The target is bacterial 7,8-dihydroneopterin aldolase.

Target sequence: MSRDIVYIRDLQVETIIGIYDWERKIKQTVSIDIEMATDIAKAAKSDNIEDALNYKAVGKRIIKLVADSEYQLIETMVETIAQIVLKEFNVNWLRLRVSKPGALRGAKDVGIVIERQNAE

Starting nanobody, numbered sequentially along the chain: EVQLVESGGGVVQPGGSLRLSCAASGSTDDILAMAWYRQAPGKQRELVALINRQGQIASADSVKGRFTISRVNAKDTVYLQMNSLRPEDTALYYCYMVIQQGVKVLEYWGQGTLVTVSS

Co-folded model of the target and the binder:
């Protein structure tokens, strides 16, 4: 399916994440990638910032959510980010990856990718 | 079996410095975290500093700015540089490592090395 996308890649946030006692005592970096469907044509035609998705505001919201959080599961973090972006921004579809660098020896990272959209 | 070998403890005057080291023997597995804990007489064992595989660090507030943890992955070795030592730093210092082996996460402790700060 073809759609216009605004994206943020490798948004790095320090947070407490994980189930083990040692993980609760240290902030770890998570890497966040998000793709958001948007109407590029409207903004391009009007050349008006109010017609464009405010990706800076999305990024700041995600940073605050994650940095202030202490999730045990990446699954909970990724779902919470998705629902907040869908609810608080004019975004009806997104694809989101949250990864935890260094979670597996030999791998660059381990993470979860989800795709979510509003019911309509 | 992994064994942790600690060294570097001793007696030092207030304001002095010591460097603790700890190496894992027999380890060829993934080491998720390396840390130093300490236990003073009559107190519970407490985390001093922790470093993960990526080099991210947590330290107890009481030692921030004075103690520096570091690791050398090629040697499975963790260090604790202790500067500006105070009498309240007197404790038995334990090396600690968390190692993933398959689906299990295993904790390993050293025997402890004594640090005494006395005037």
């Amino acid at each position: 399916m073809s759609r216009d996308i605004v994206y943020i890649r490798d948004l790095q946030v320090e947070t407490i994440i994980g189930i083990y006692d040692w993980e609760r005592k240290i902030k770890q970096t998570v890497s966040i990638d998000i793709e958001m469907a948007t109407d590029i044509a409207k903004a391009a035609k009007s050349d008006n910032i109010e017609d464009a998705l405010n990706y800076k505001a999305v990024g700041k919201r995600i940073i605050k959510l994650v940095a202030d959080s202490e999730y045990q599961l990446i699954e909970t973090m990724v779902e919470t980010i998705a629902q907040i972006v869908l609810k608080e921004f004019n975004v009806n579809w997104l694809r989101l990856r949250v990864s935890k660098p260094g979670a597996l020896r030999g791998a660059k990272d381990v993470g979860i990718v989800i795709e979510r959209q509003n019911a309509e | 079996e992994v064994q942790l070998v600690e060294s570097g403890g001793g007696v030092v005057q207030p304001g002095g410095s010591l460097r603790l080291s700890c190496a894992a023997s027999g380890s060829t597995d993934d080491i998720l975290a390396m840390a130093w804990y300490r236990q003073a007489p009559g107190k519970q064992r407490e985390l001093v500093a922790l470093i993960n595989r990526q080099g991210q660090i947590a330290s107890a507030d009481s030692v921030k700015g004075r103690f520096t943890i570091s690791r050398v992955n090629a040697k499975d070795t963790v260090y604790l540089q202790m500067n500006s030592l105070r009498p309240e730093d007197t404790a038995l210092y334990y090396c600690y490592m968390v190692i993933q082996q398959g689906v299990k996460v295993l904790e390993y402790w050293g025997q402890g090395t004594l640090v005494t700060v006395s005037s």

The structures and binding effects described here are computed predictions, not experimental findings.

Which direction does binding move with Gln56Asn? The binder's Gln56, in CDR2, rests against the target's Gln28 and hydrogen-bonds to Thr29.

Prediction: Upward, and this mutant becomes the running best. Asn56 keeps both contacts and adds Ile26. The shorter amide probably sits more snugly against this stretch of the target.

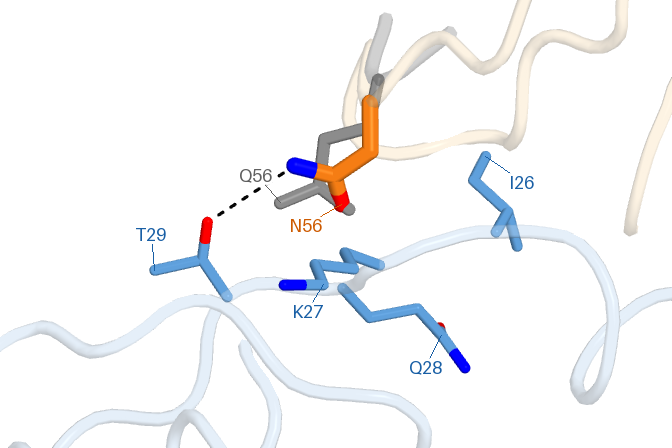
Gln56Asn beside target Ile26, Gln28 and Thr29, with the old side chain gray, the new one orange and the target blue. Each close-up shows one of several predicted models, with close polar atoms joined by dashes; a bond that most other predictions lack is treated as absent in the text.

Is it true that Asp29Trp/Leu32Arg/Val98Phe/Ile99Val would leave binding unaffected? In CDR1, Asp29's backbone hydrogen-bonds to target Arg105, and Leu32 touches target Trp22. In CDR3, Val98 also meets Trp22, while Ile99 has no lasting contact.

Prediction: No, binding would rise, and all four substitutions carry forward. Trp29 keeps the backbone bond, and Val99 remains uninvolved. Arg32 holds Trp22 and forms a salt bridge with target Glu23, though near the like-charged Lys100. Phe98 spans the target's Tyr20 and Trp22. Charge pairing and aromatic packing may both help, but their effects cannot be separated.

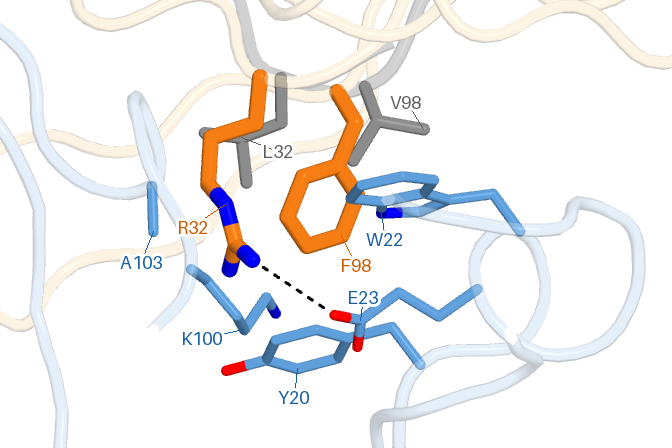
Leu32Arg and Val98Phe with target Tyr20, Trp22, Glu23 and Lys100.

What consequence does Trp29Ile/Ala33Met/Asn52Met/Phe98Leu have? Trp29 makes the backbone bond to target Arg105. Ala33, Asn52 and Phe98 surround target Trp22, with Asn52 also touching Ile26 and hydrogen-bonding to Gln28, and Phe98 reaching Tyr20.

Prediction: Binding becomes much weaker, and no reliable pose emerges. Reshaping three neighbours of Trp22 at once may spoil its fit.

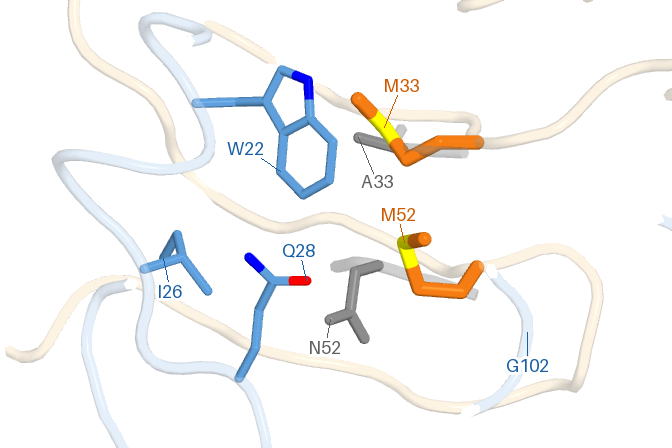
Asn52Met and Ala33Met with target Trp22, Ile26 and Gln28.

Would Asn52Ser disrupt binding? This CDR2 asparagine lies against the target's Trp22 and Ile26 and hydrogen-bonds to Gln28.

Prediction: Yes, binding weakens. Ser52 only grazes Trp22 and Ile26, and the hydrogen bond is gone. Serine is polar too, but apparently too short.

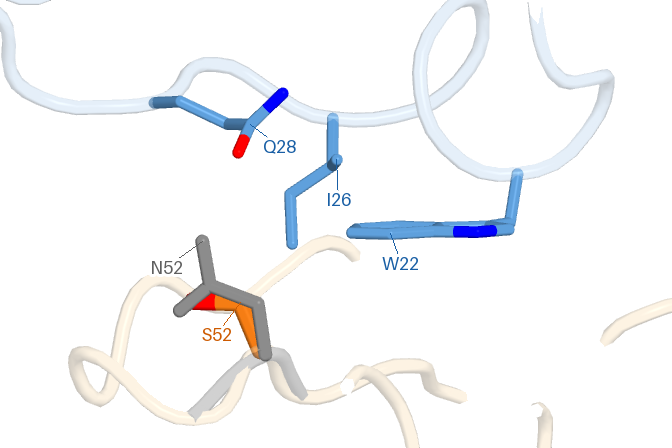
Asn52Ser with target Trp22, Ile26 and Gln28.

Which direction does binding move with Asn52His/Asn56Ile? Both asparagines touch target Ile26. Asn52 also engages Trp22 and Gln28, while Asn56 lines Lys27 and Gln28 and hydrogen-bonds to Thr29.

Prediction: Sharply downward. His52 retains Trp22 and the Gln28 bond, but Ile56, whose side chain cannot hydrogen-bond, hardly reaches the target. Contacts rearrange elsewhere, costing the Arg32 salt bridge and the bond from framework Tyr37 to target Lys25. Either substitution could be responsible.

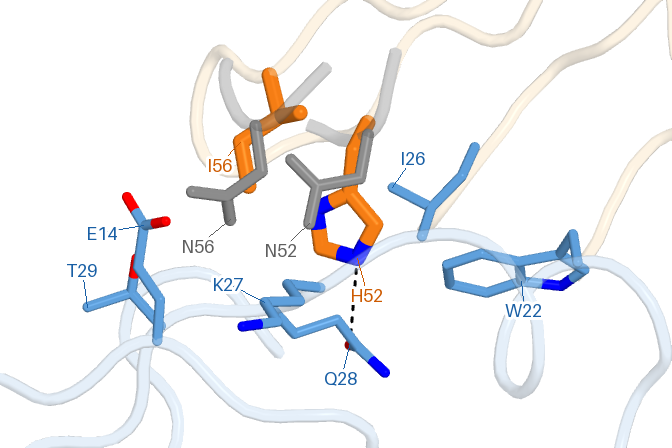
Asn52His and Asn56Ile with target Trp22 and Ile26 through Thr29.

Is it true that Arg32Phe would leave binding unaffected? Arg32 touches the target's Trp22 and pairs with Glu23, close to Lys100.

Prediction: No, binding would drop. Phe32 contacts the target's Trp22 and Ala103 but cannot form the salt bridge, and Asn56 slips off Gln28. A rigid, nonpolar ring may suit this charged neighbourhood less well.

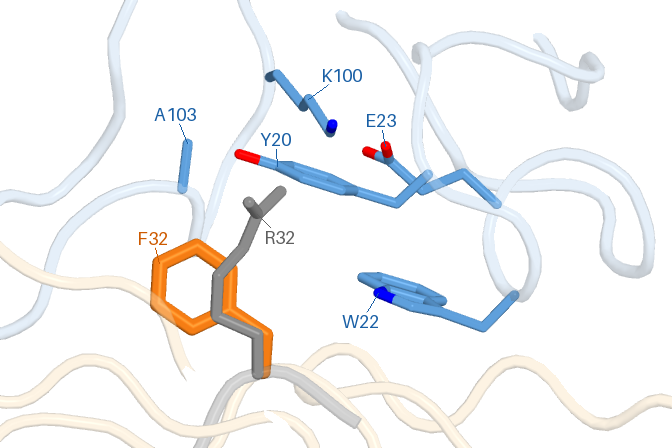
Arg32Phe with target Trp22, Glu23, Lys100 and Ala103.

What consequence does Thr28Leu/Asn52Tyr have? Thr28, in CDR1, just brushes target Arg105, while Asn52 sits among the target's Trp22, Ile26 and Gln28.

Prediction: Binding becomes much weaker. Leu28 has no stable contact. Tyr52 keeps its neighbours and hydrogen-bonds to the backbone of target Lys27, but the pose shifts, pulling framework Tyr37 and Leu47 off target Lys25. The bulky ring is a plausible cause, though it is not tested alone.

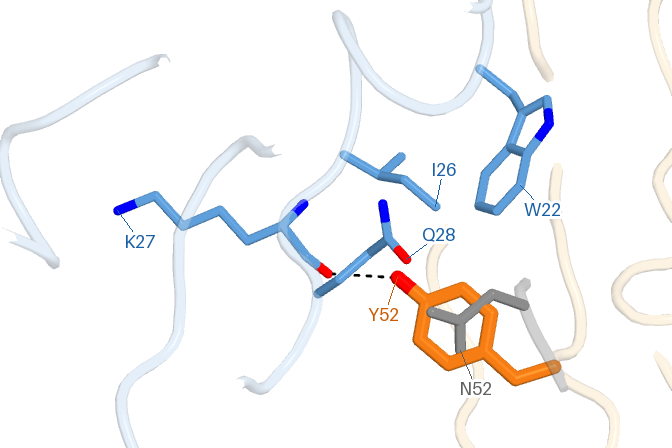
Asn52Tyr with target Trp22, Ile26, Lys27 and Gln28.

Would Leu50Ala disrupt binding? Leu50, in CDR2, lies against both Trp22 and Ile26 of the target.

Prediction: Yes, severely. Ala50 reaches only Ile26. Asn52 also loses Trp22 and its Gln28 bond, and Tyr37 releases target Lys25. Leucine probably fills a hydrophobic space that keeps its neighbours in position.

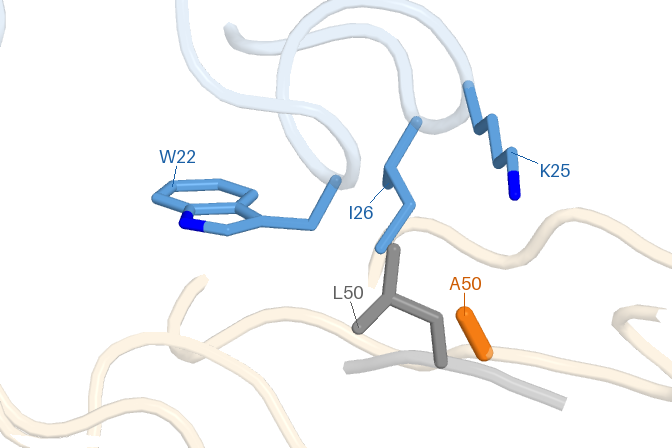
Leu50Ala with target Trp22, Lys25 and Ile26.

Which direction does binding move with Ala33Met? The methyl group of this CDR1 alanine touches target Trp22.

Prediction: Downward. Met33 still meets Trp22, and binder Gln100 gains a hydrogen bond to target Tyr20. However, Leu50 loses Trp22, and Tyr37 and Leu47 lose Lys25. The longer side chain seems to wedge the surfaces apart.

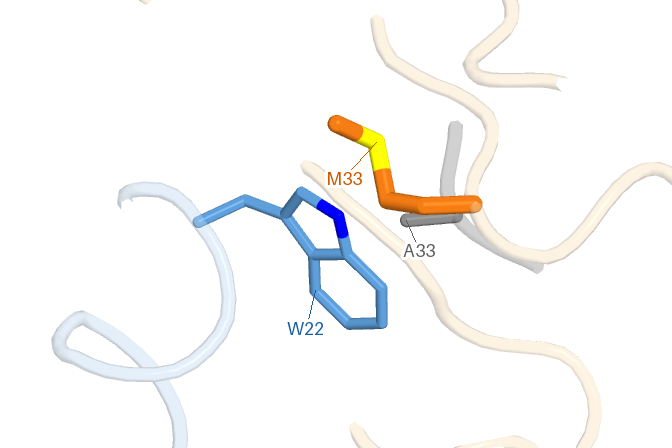
Ala33Met with target Trp22.

Is it true that Asp30Pro/Arg32Tyr/Leu50Arg/Asn56Arg would leave binding unaffected? Asp30, in CDR1, touches target Arg105 and hydrogen-bonds to its backbone. Arg32 engages the target's Trp22 and Glu23, Leu50 covers Trp22 and Ile26, and Asn56 follows Ile26 through Thr29.

Prediction: No, binding would drop steeply, with no dependable pose. A charge in Leu50's hydrophobic seat is one suspect among the four changes.

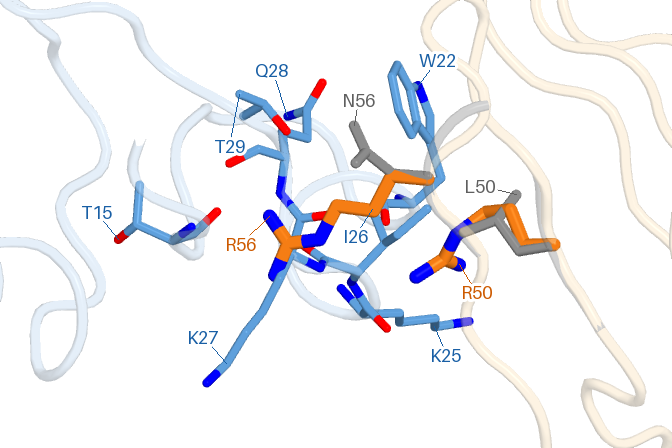
Asn56Arg and Leu50Arg overlaid on the earlier design's pose, with target Trp22 and Lys25 through Thr29.

What consequence does Asn56Lys have? Asn56 nestles against the target's Ile26, Lys27 and Gln28 and hydrogen-bonds to Thr29.

Prediction: Binding becomes weaker. Lys56 keeps Ile26 and the Thr29 bond and gains a salt bridge to target Glu14. It gives up Lys27 and Gln28, and Asn52 loses its Gln28 bond. Close fit appears to matter more here than a charge pair.

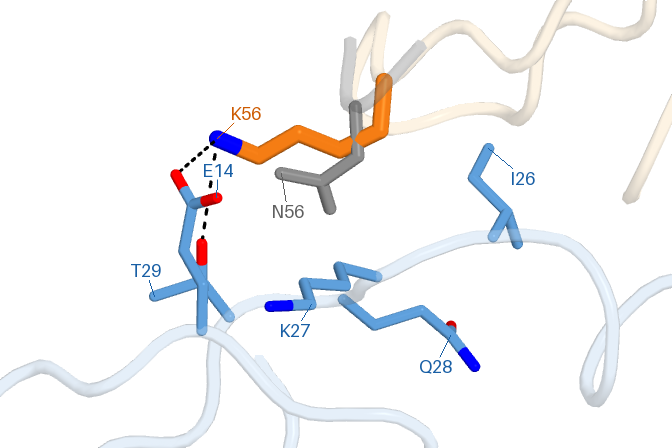
Asn56Lys with target Glu14 and Ile26 through Thr29.

Would Thr28Lys disrupt binding? The binder's Thr28 makes only glancing contact with target Arg105.

Prediction: No, binding looks undisturbed, and the running best stays. Lys28 is equally peripheral, presumably leaving its charge in solvent.

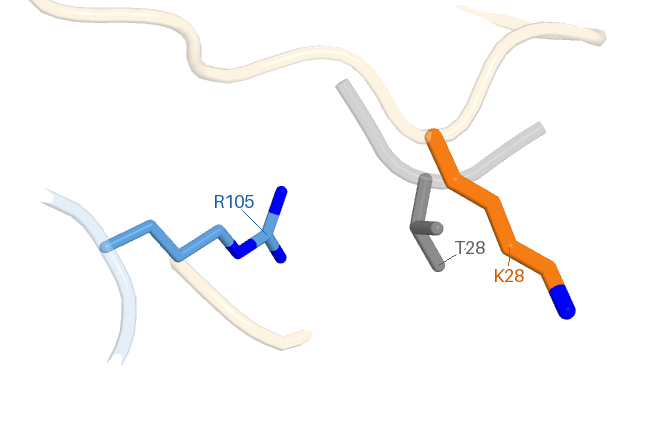
Thr28Lys with target Arg105.

Which direction does binding move with Asp30Gln/Phe98Met? Asp30 holds target Arg105, and Phe98 lies against the target's Tyr20 and Trp22.

Prediction: Far downward, and the model finds no convincing pose. Losing an acid beside the arginine, a ring beside the aromatics, or both could explain it.

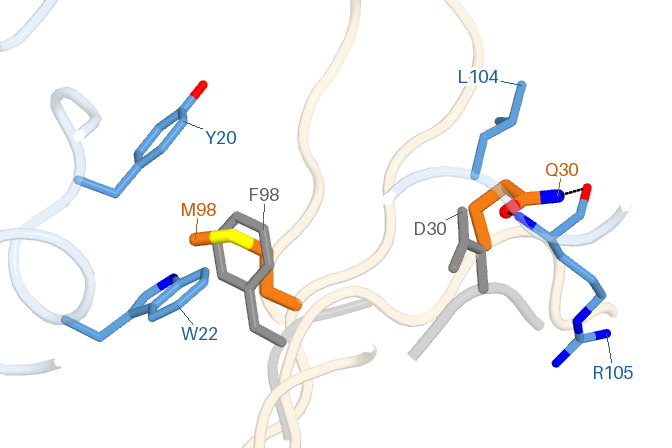
Asp30Gln and Phe98Met with target Tyr20, Trp22 and Arg105.

Is it true that Asp30Thr/Arg53Ser would leave binding unaffected? Both residues touch target Arg105. Asp30 hydrogen-bonds to its backbone, and Arg53, in CDR2, to the backbone of target Gly102.

Prediction: No, binding would drop greatly. Both backbone bonds survive and Thr30 adds target Leu104, but Ser53 no longer reaches Arg105. Tyr37 loses target Lys25, and Asn52 and Asn56 lose contacts with Gln28. The original pair may brace the wider interface.

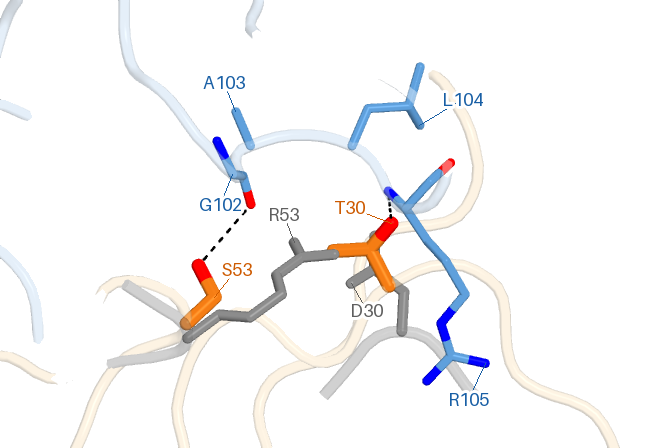
Asp30Thr and Arg53Ser with target Gly102 through Arg105.

What consequence does Asn56Pro have? Asn56 runs alongside target Ile26 through Gln28 and hydrogen-bonds to Thr29.

Prediction: Binding becomes much weaker, with no trustworthy pose. Proline lacks both the amide side chain and a backbone NH, and it may distort CDR2.

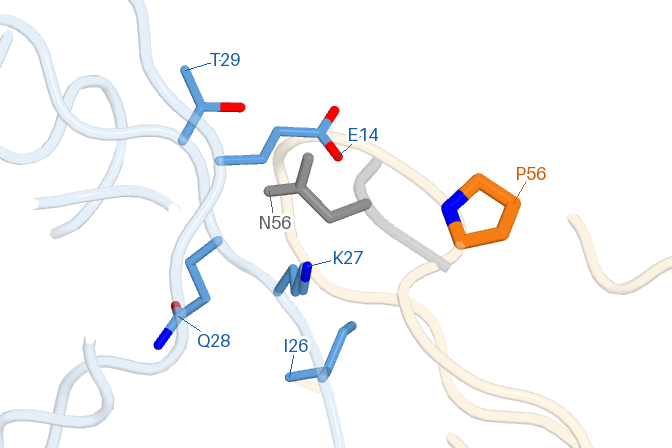
Asn56Pro overlaid on the earlier design's pose, with target Glu14 and Ile26 through Thr29.

Would Thr28Tyr/Leu106Lys disrupt binding? Thr28 skims target Arg105, and Leu106, in CDR3, has no regular partner on the target.

Prediction: No, it enhances binding, and this mutant becomes the running best. Neither new residue holds a steady contact, so the contacts do not explain the gain. Arg32 draws away from the target's Trp22, Glu23 and Lys100, so its salt bridge appears dispensable.

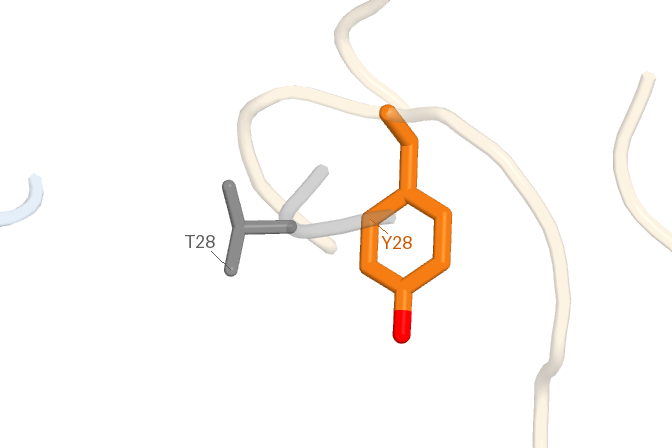
Thr28Tyr with the old binder overlaid on the new pose and no target residue close enough to draw.

Which direction does binding move with Arg32Leu/Phe98Val/Lys104Thr/Glu107Asp? Arg32 now only skirts the target's Tyr20, Trp22 and Glu23, while Phe98 presses against Tyr20 and Trp22. The binder's Lys104 and Glu107, in CDR3, make no consistent contact.

Prediction: Downward. Leu32 and Val98, the starting residues, both touch Trp22, while Thr104 and Asp107 remain uninvolved. Val98 falls short of Tyr20, a plausible cause that this mutant does not isolate.

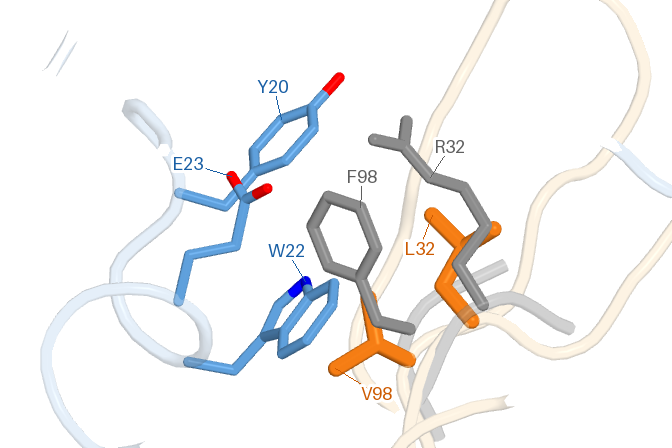
Phe98Val and Arg32Leu with target Tyr20, Trp22 and Glu23.

Is it true that Asn56Arg would leave binding unaffected? Asn56 lies along target Ile26 through Gln28 and now hydrogen-bonds to both the backbone and the side chain of Thr29.

Prediction: No, binding would drop sharply. Arg56 keeps Ile26 and forms a salt bridge with target Glu14, but abandons Lys27, Gln28 and Thr29, while Tyr37 loses Lys25. As with lysine, a long basic side chain seems a poor trade for the compact amide.

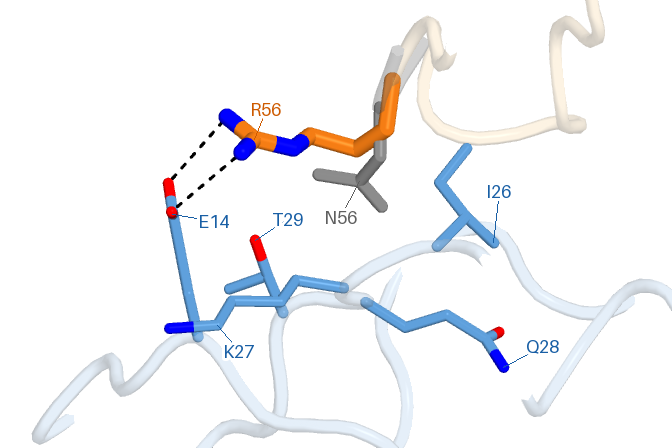
Asn56Arg with target Glu14 and Ile26 through Thr29.

The best design overall carries Thr28Tyr/Asp29Trp/Leu32Arg/Gln56Asn/Val98Phe/Ile99Val/Leu106Lys. It is predicted to bind far better than the starting nanobody, with moderate confidence in the modelled interface.

Final sequence: EVQLVESGGGVVQPGGSLRLSCAASGSYWDIRAMAWYRQAPGKQRELVALINRQGNIASADSVKGRFTISRVNAKDTVYLQMNSLRPEDTALYYCYMFVQQGVKVKEYWGQGTLVTVSS

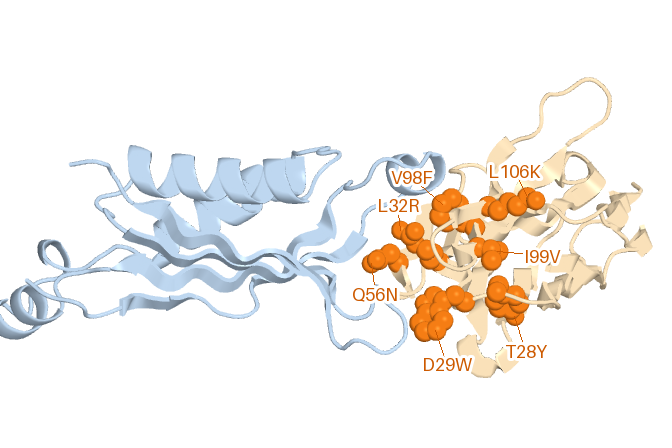
The final complex, with the target pale blue, the binder pale orange and the side chains that differ from the start as orange spheres.

What does this target want from a binder? The predictions favor a close fit around its Trp22 and Ile26, with a small alanine at binder position 33, a hydrophobic leucine at 50 and a medium-sized amide at 52. They favor asparagine at 56, following target Ile26 through Thr29. Less certainly, since these are changed only in combination, they favor Phe98 against the target's Tyr20 and Trp22, and Asp30 and Arg53 beside its Arg105.

Framework Tyr37 and Leu47 are best kept against target Lys25, as many mutants with weaker predicted binding lose one or both contacts. Arginine is preferred to phenylalanine at 32, while peripheral position 28 has room to vary. The predictions argue against enlarging position 33, shrinking 50 or 52, placing proline at 56, or giving up that position's snug fit for a salt bridge to target Glu14.